Interviewer: How does an antibody grip a surface where charged arginines lie among threonines and aromatic rings, each needing a different kind of partner? That is the problem posed by a DUF1801 domain-containing protein from Nocardioides.

The target is: MARKFADVESYLASFPDDVRAVLEAVRRAVLRAVPDAEETIAYDMPTYRLDGTALVHFAGWTTFVSLYPMPVFEGALETELAAYRATRGTGRFPLDRPIPYDLIEQVVRAMAAARS

The starting Fv is: VH: EVKLHQSGAELVNPGASVKISCKAPGYSIAKNFMEWVKQRPGHGLEWIGEILPLSGFTNYNEKFKDKATFTADTSSNTAYMQLSSLTSDDSAVYYCAKDGYAYWGQGTTVTVSS VL: DIELTQSPSSMYASLGERVTITCKASQDIINALNWFQQKPGKSPKTLIYHASKLADGVPSRFSGSGSGQDYSLIISSLEFEDMGIYYCLQDFGEAETFGGGTKLELK

In silico complex, binder last:
């Protein structure tokens, strides 16, 4: 099968308006955390690379937005993240409640900091 | 340390319903996903679905969408799974799990008489 | 649904032996792969998350590796207490799925 999405814009455009708005806000939160990341599509979803290596992916689903990976942190950040762990390594943010964009930004920033 | 305690074994007739409880004494279930898993001999583990008690968000495996219903009572720190229209294929051990599978209940055996 | 194929379905191994159990996904799951151990008569216990991260309290003889579609659980030196059934679980997709399990028995 050929590539489904050429870029993140085309990926976002494939969603209904209300979900698209949420995904656009998630995209902005990720880019605030890692403004120098290469934004691309991998595994049919938005992907952010630092130094040629994938840092984080997100995807929209029927009832939630997911992050891959969701590393285990310590302290207050982990306490807040616990609410969104489907498994220990994957984050799921239900669409039937406000998405915690500031938390997503903090997570991605912490992931980037741990890379170095 | 979190301990999940599930309700006891059930022996039920075909067509009946059962409601399995999963209790977390001393631990708030409100903000964390609760997972439900089925284990039949010869079929291994099957993911039934999950609930986030704070919002009532549920995500069901399509196979179990018309079989299982999740609810939760955050004031009693108890989650529930109701299984309806029971058949012999529903005879299994059912587990609850929490915090990304860090904690598991002891399992509840449901036996549907033939 | 994303299928996970575990190999072997069962095996015998000796104390001290290096054991490798594999899990193959029907598509790339970007390390969204977890490993569980279930000892006889007990609930499952998490061993590995995100393909290679060791869960708290799990002995260091357990490790996970792999990427894409191909993942492995490795026990570097088998101990008597490692007898049981091992399962992989993917949490990439909307529905989570388990592998079929690998029964590990001591010779």
């Amino acid at each position: 099968m050929a590539r489904k999405f050429a870029d993140v814009e085309s990926y976002l455009a494939s969603f209904p308006d209300d979900v698209r708005a949420v995904l656009e806000a998630v995209r902005r939160a990720v880019l605030r955390a890692v403004p120098d990341a290469e934004e691309t599509i991998a595994y049919d979803m938005p992907t952010y690379r630092l130094d040629g290596t994938a840092l984080v992916h997100f995807a929209g689903w029927t009832t939630f937005v997911s992050l891959y990976p969701m590393p285990v942190f310590e302290g207050a950040l982990e306490t807040e993240l616990a609410a969104y762990r489907a498994t220990r390594g994957t984050g799921r943010f239900p669409l039937d409640r406000p998405i915690p964009y500031d938390l997503i930004e903090q997570v991605v920033r912490a992931m980037a900091a741990a890379r170095s | 340390e979190v301990k999940l305690h599930q309700s006891g074994a059930e022996l039920v007739n075909p067509g009946a319903s059962v409601k399995i409880s999963c209790k977390a004494p001393g631990y708030s279930i409100a903000k964390n996903f609760m997972e439900w898993v089925k284990q039949r001999p010869g079929h291994g583990l099957e993911w039934i679905g999950e609930i986030l008690p704070l919002s009532g968000f549920t995500n069901y495996n399509e196979k179990f969408k018309d079989k299982a219903t999740f609810t939760a009572d955050t004031s009693s720190n108890t989650a529930y799974m109701q299984l309806s229209s029971l058949t012999s294929d529903d005879s299994a051990v059912y587990y609850c799990a929490k915090d990304g599978y860090a904690y598991w209940g002891q399992g509840t055996t449901v036996t549907v008489s033939s | 649904d994303i299928e996970l194929t575990q190999s072997p379905s069962s095996m015998y191994a000796s104390l001290g032996e290096r054991v490798t159990i594999t899990c193959k996904a029907s598509q790339d799951i970007i390390n969204a792969l977890n490993w569980f151990q279930q000892k006889p008569g007990k609930s499952p216990k998490t061993l590995i998350y995100h393909a290679s991260k060791l869960a708290d309290g799990v002995p260091s003889r357990f490790s996970g590796s792999g990427s894409g579609q191909d993942y492995s659980l490795i026990i570097s030196s088998l101990e008597f207490e490692d007898m049981g059934i091992y399962y992989c679980l993917q949490d990439f997709g909307e529905a989570e799925t388990f592998g079929g399990g690998t029964k590990l028995e001591l010779k």

Designer: Every structure and change in binding here is predicted, not measured. Binder residues carry HC or LC, for heavy or light chain, and unprefixed residues are the target's. Numbering is sequential along each chain. Each candidate is compared with the parent, the best design so far.

Interviewer: HC S55 grazes D96 and R97. True or false: with HC S55G, the antibody no longer binds as well as the parent.

Designer: False; predicted binding is far better, and the mutation is kept. Glycine only brushes R97, but the neighbouring HC L54 backbone now hydrogen-bonds to it, while LC E94 leaves F64. Glycine's flexibility probably lets the loop settle against the arginine.

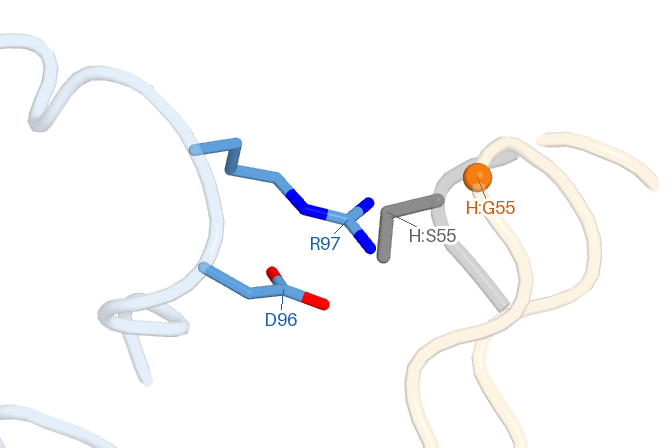
HC S55G beside D96 and R97, with the old side chain gray, the new one orange and target residues blue. Here and below, any dashes link polar atoms that lie close in one sampled model; the text goes by what most predictions agree on, which may be fewer bonds.

Interviewer: HC F57 rests against T63, P94 and D96. How would HC F57L change engagement?

Designer: It greatly weakens predicted engagement. Leucine keeps T63 and P94 but loses D96, and LC E94 loses its hydrogen bond to the T62 backbone. This patch seems to prefer a broad, flat ring.

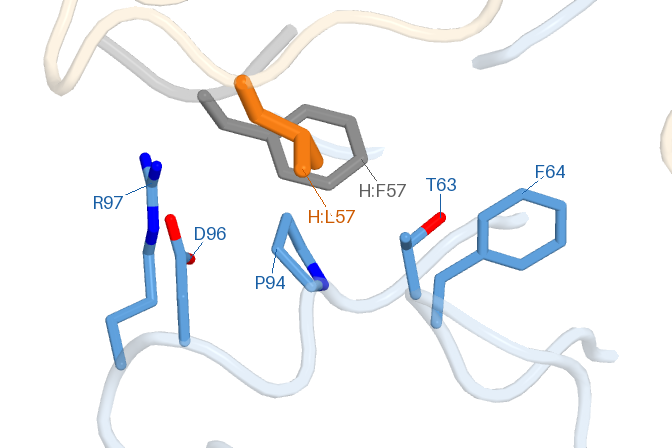
HC F57L with T63, F64, P94, D96 and R97.

Interviewer: HC Y101 leans on T87. What would you expect from HC Y101E?

Designer: Expect weaker binding. Glutamate finds no lasting contact, and LC N34 also parts from T87. The ring likely covers that threonine in a way a carboxylate cannot.

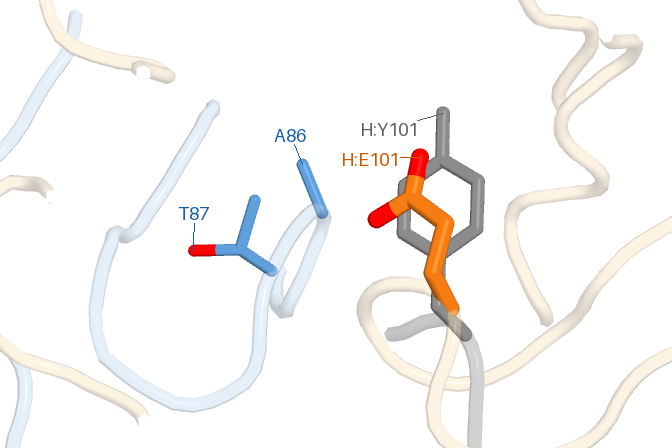
HC Y101E near A86 and T87.

Interviewer: LC D56 forms a salt bridge with R88. Is LC D56F a stronger binder than the parent, or a weaker one?

Designer: Neither; predicted binding is about equal, and the parent stays. Phenylalanine makes no stable contact, so the bridge apparently adds little.

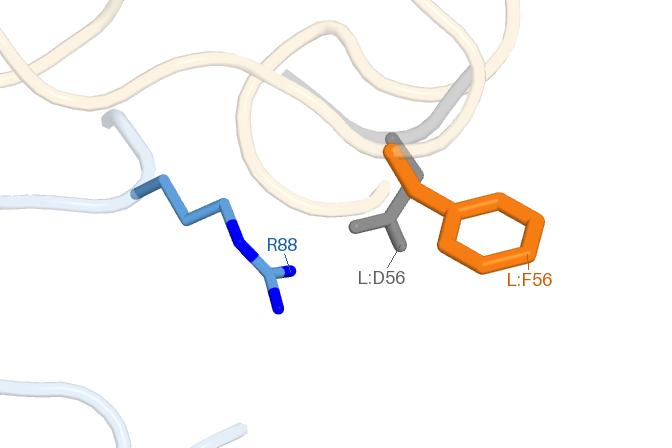
LC D56F near R88.

Interviewer: HC N32 hydrogen-bonds to the A82 backbone, and HC G55 and HC G56 skim R97. LC E94 lies against W61 and T62, hydrogen-bonding to T62 and T63. True or false: combining HC N32Y, HC G55E, HC G56E and LC E94L reduces binding.

Designer: True; predicted binding is far worse, with no reliable placement on the target. Losing loop flexibility or the threonine hydrogen bonds could contribute, but no single mutation can be blamed.

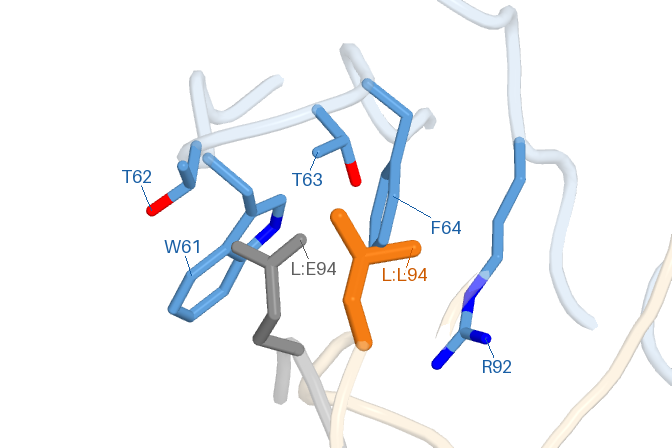
LC E94L overlaid on the parent's pose, with W61, T62, T63, F64 and R92.

Interviewer: HC G55 has only that light contact with R97. How would HC G55I alter engagement?

Designer: It sharply weakens modelled engagement. Isoleucine meets P94 and R97 and bonds to R97 through its backbone, but HC L54 loses its own bond there and HC F57 leaves D96. The bulk probably displaces the loop.

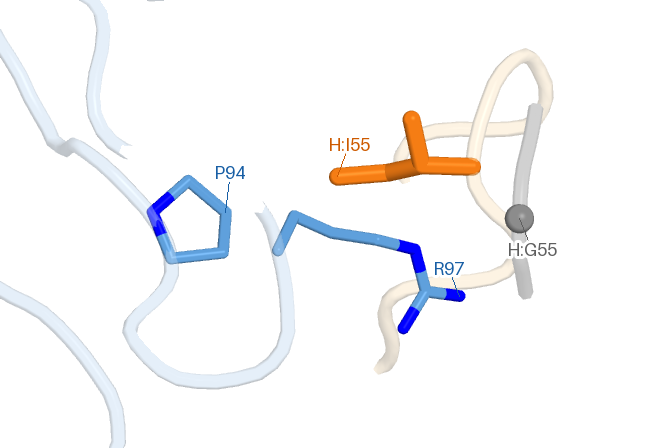
HC G55I beside P94 and R97.

Interviewer: HC F57 still covers T63, P94 and D96. What do you expect of HC F57Y?

Designer: Expect stronger binding; this becomes the parent. Tyrosine preserves the packing and adds a hydrogen bond to T63, so the likely gain is a hydroxyl on a ring that already fits.

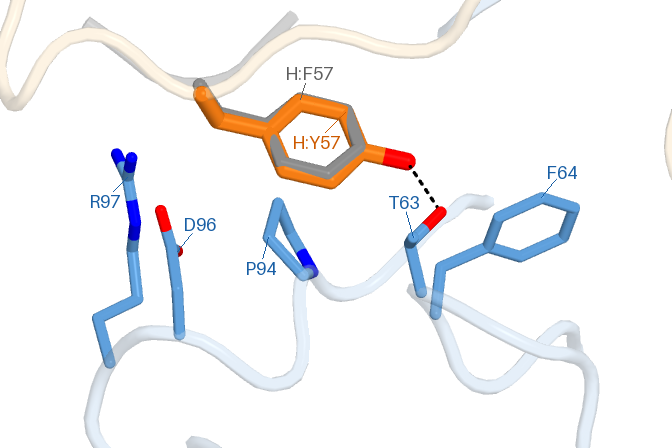
HC F57Y with T63, F64, P94, D96 and R97.

Interviewer: Framework residue LC Y49 contacts V72 and R88. Which describes LC Y49I, stronger or weaker?

Designer: Weaker, by prediction. Isoleucine keeps R88 but not V72, and the LC D56 salt bridge disappears. Those losses need not be the cause; a branched hydrocarbon may simply suit the arginine's surroundings poorly.

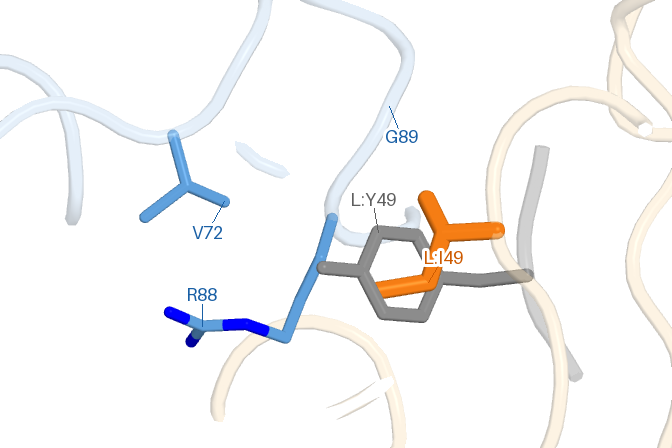
LC Y49I with V72, R88 and G89.

Interviewer: LC D28 touches Y43, LC Y49 touches V72 and R88, the LC G93 backbone hydrogen-bonds to R92, and LC E94 holds W61 and T62. True or false: LC D28T, LC Y49W, LC G93L and LC E94R together fall short of the parent.

Designer: True; computed binding is much poorer, and no dependable bound arrangement emerges. Reversing a charge or crowding the loop near R92 is a plausible cause, though the effects cannot be separated.

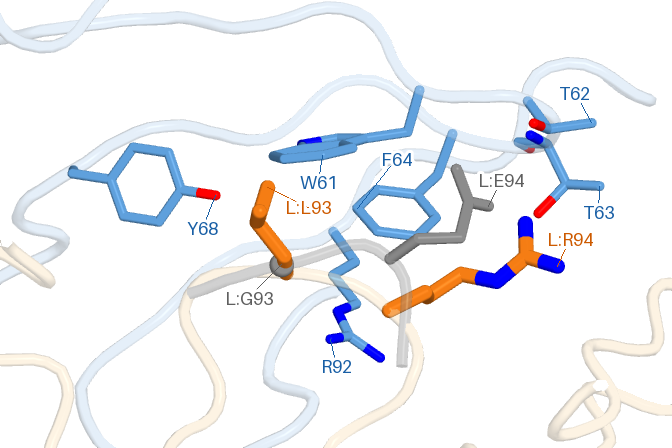
LC E94R and LC G93L overlaid on the parent's pose, with W61, T62, Y68 and R92.

Interviewer: LC D91 nestles against T87 and T90, hydrogen-bonding to both. How would LC D91Q affect engagement?

Designer: It severely weakens predicted engagement. Glutamine touches T87 but makes neither bond, and HC Y101 and LC N34 lose that threonine. A short carboxylate seems to match these hydroxyls better than a longer amide.

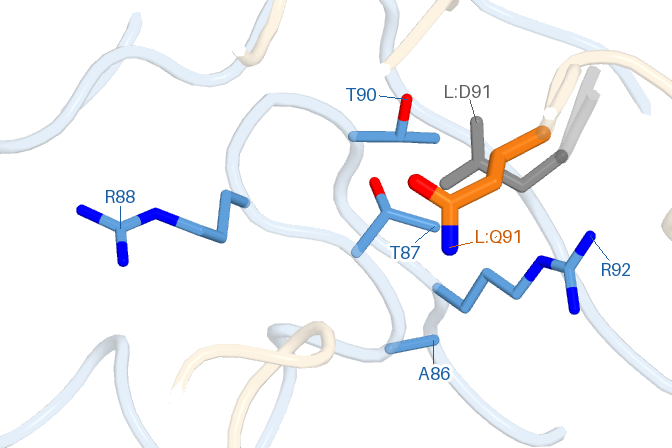
LC D91Q with A86, T87, R88, T90 and R92.

Interviewer: LC E96 makes a salt bridge to R92. What should we expect from LC E96S?

Designer: Expect roughly unchanged binding, so the parent stands. Serine hardly reaches R92, while LC D91 gains a bond to the T87 backbone. That may compensate, or HC E50, which also pairs with R92, may suffice.

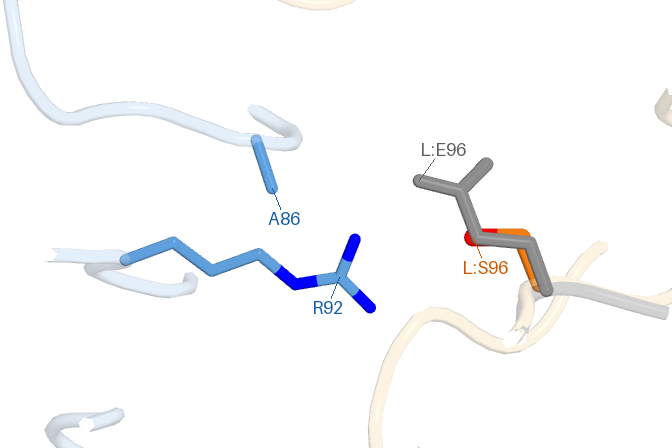
LC E96S near A86 and R92.

Interviewer: HC F33 sits against Y84, R85, R92 and P94. Is HC F33Q the stronger binder or the weaker?

Designer: The weaker, as modelled. Glutamine only skims those residues, and HC Y57 loses its bond to T63. New hydrogen bonds elsewhere apparently cannot replace the ring's packing.

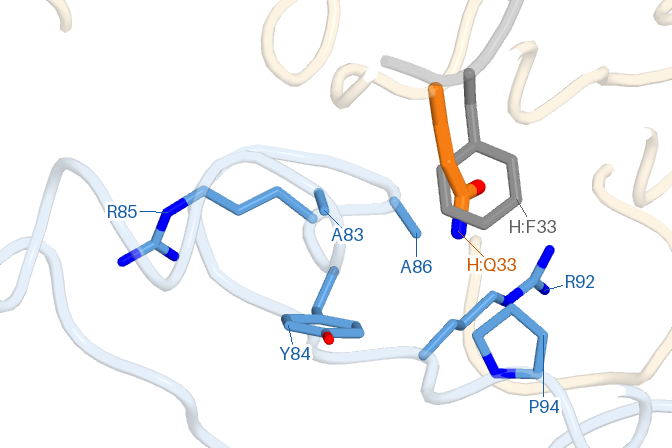
HC F33Q with Y84, R85, R92 and P94.

Interviewer: LC Y49 still contacts V72 and R88. True or false: with LC Y49N, the candidate binds less well than the parent.

Designer: False; it is predicted to bind better and is carried forward. Like isoleucine, asparagine keeps R88 while the V72 contact and LC D56 bridge go. Here, however, HC D99 pairs with R88, LC N34 hydrogen-bonds to T87, and LC I30 meets M45. A small polar residue may let its neighbours engage.

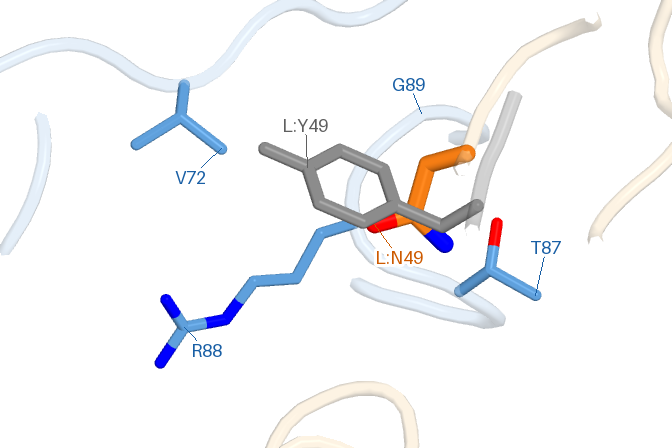
LC Y49N with V72, T87, R88 and G89.

Interviewer: LC A32 rests on Y68. How would LC A32Q change engagement?

Designer: It weakens computed engagement. Glutamine keeps Y68 and hydrogen-bonds to T90, but HC D99 loses its bridge, LC N34 its bond to T87, and LC D91 its bond to the T87 backbone. In this parent, the longer side chain seems to disturb more than it adds.

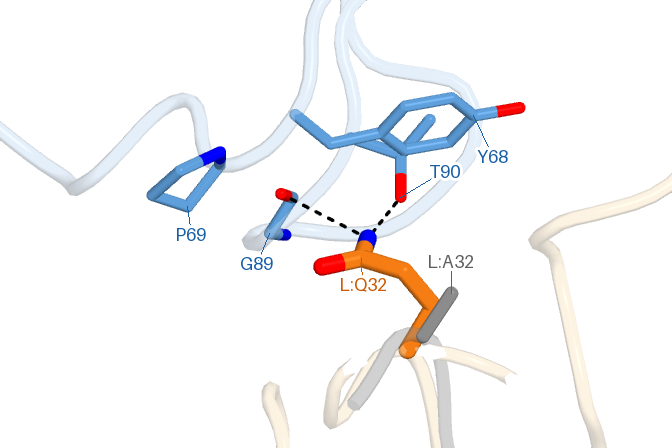
LC A32Q with Y68, P69, G89 and T90.

Interviewer: LC K53 has no persistent target contact. What would you expect from LC K53E?

Designer: Expect weaker binding. Glutamate makes no lasting contact either, yet the contacts gained with LC Y49N vanish. Direct contacts don't explain this; the charge reversal may act indirectly.

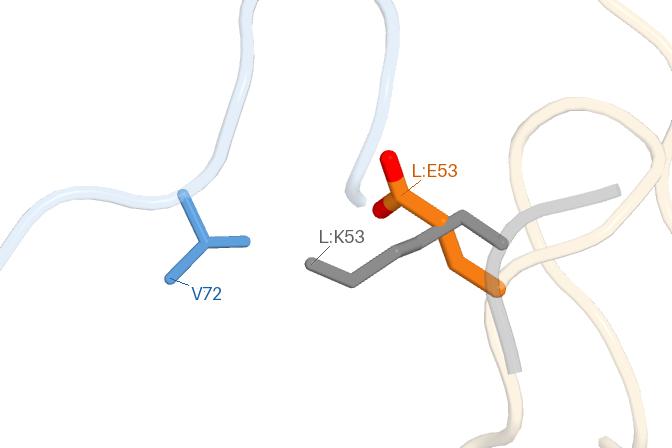
LC K53E shown with V72.

Interviewer: HC L52 leans on R97, HC G100 grazes R85 through R88, LC A32 touches Y68, and LC E96 pairs with R92. With HC L52T, HC G100S, LC A32Q and LC E96P, is the candidate stronger or weaker?

Designer: Stronger in the prediction, making it the parent. HC S100 hydrogen-bonds to the R85 and A86 backbones and meets T87. LC Q32 keeps Y68 and bonds to T90 and the G89 backbone. HC T52 and LC P96 merely brush their old partners, and R88 switches from HC D99 to LC D56. The backbone bonds may drive the gain, but credit belongs to the set, especially as LC A32Q alone fares worse.

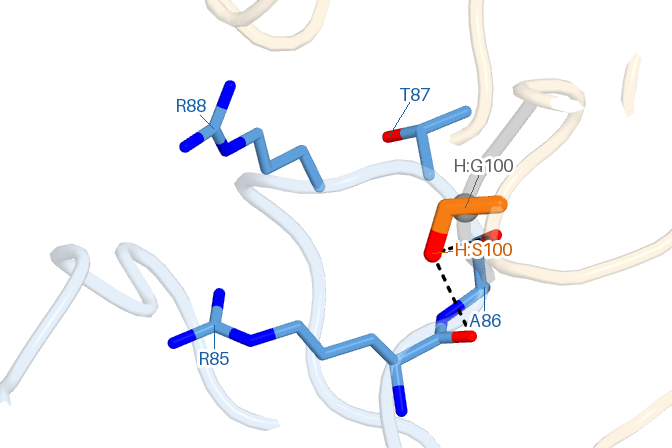
HC G100S with R85, A86, T87 and R88.

Interviewer: HC N59 hydrogen-bonds to T63 and lies against F64. True or false: HC N59E binds less well than the parent.

Designer: True; predicted binding falls steeply. Glutamate still bonds to T63 but leaves F64, and HC Y57 loses both its bond and its packing with T63. A charge here probably upsets how the two residues share that threonine.

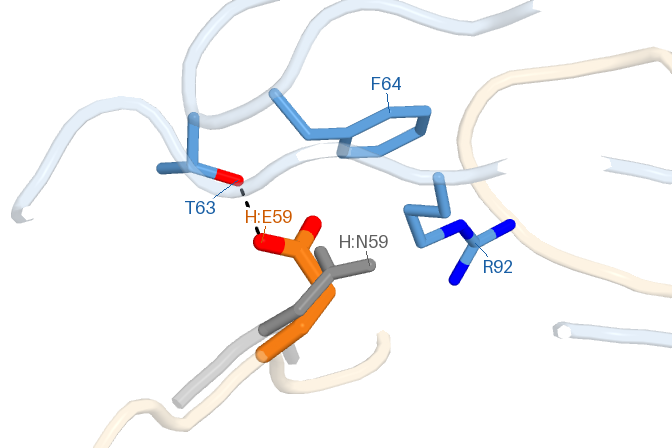
HC N59E with T63, F64 and R92.

Interviewer: Which design comes out best overall?

Designer: The one carrying HC L52T, HC S55G, HC F57Y, HC G100S, LC A32Q, LC Y49N and LC E96P. It is predicted to bind far better than the start, with a confidently modelled interface.

Its sequence is: VH: EVKLHQSGAELVNPGASVKISCKAPGYSIAKNFMEWVKQRPGHGLEWIGEITPLGGYTNYNEKFKDKATFTADTSSNTAYMQLSSLTSDDSAVYYCAKDSYAYWGQGTTVTVSS VL: DIELTQSPSSMYASLGERVTITCKASQDIINQLNWFQQKPGKSPKTLINHASKLADGVPSRFSGSGSGQDYSLIISSLEFEDMGIYYCLQDFGEAPTFGGGTKLELK

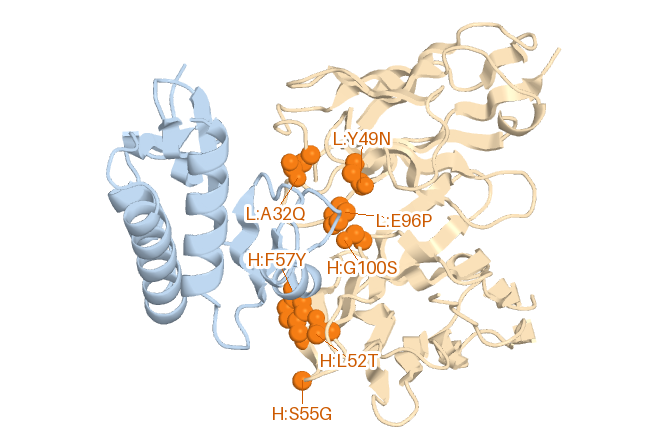
The final complex, with the target pale blue, the binder pale orange and side chains that differ from the start as orange spheres.

Interviewer: What does this target want from a binder?

Designer: The predictions favor aromatic rings at HC F33 against Y84, R92 and P94, at HC Y101 against T87, and at HC Y57, which shares T63 with the neutral amide of HC N59. They favor glycine at HC 55 beside R97, and short polar side chains along R85 to T90: LC D91, LC N49 and, within its combination, HC S100. LC I30 and LC F92 cover Y68, and HC E50 pairs with R92, though none is varied. LC E94 holds W61 and T62 but is only replaced alongside other mutations.

The salt bridges from LC 56 and LC 96 each appear dispensable. The predictions disfavor removing the heavy-chain rings, adding bulk at HC 55, placing isoleucine at LC 49 or glutamine at LC 91, and introducing glutamate at HC 59 or LC 53, however inviting the target's arginines make extra negative charge look.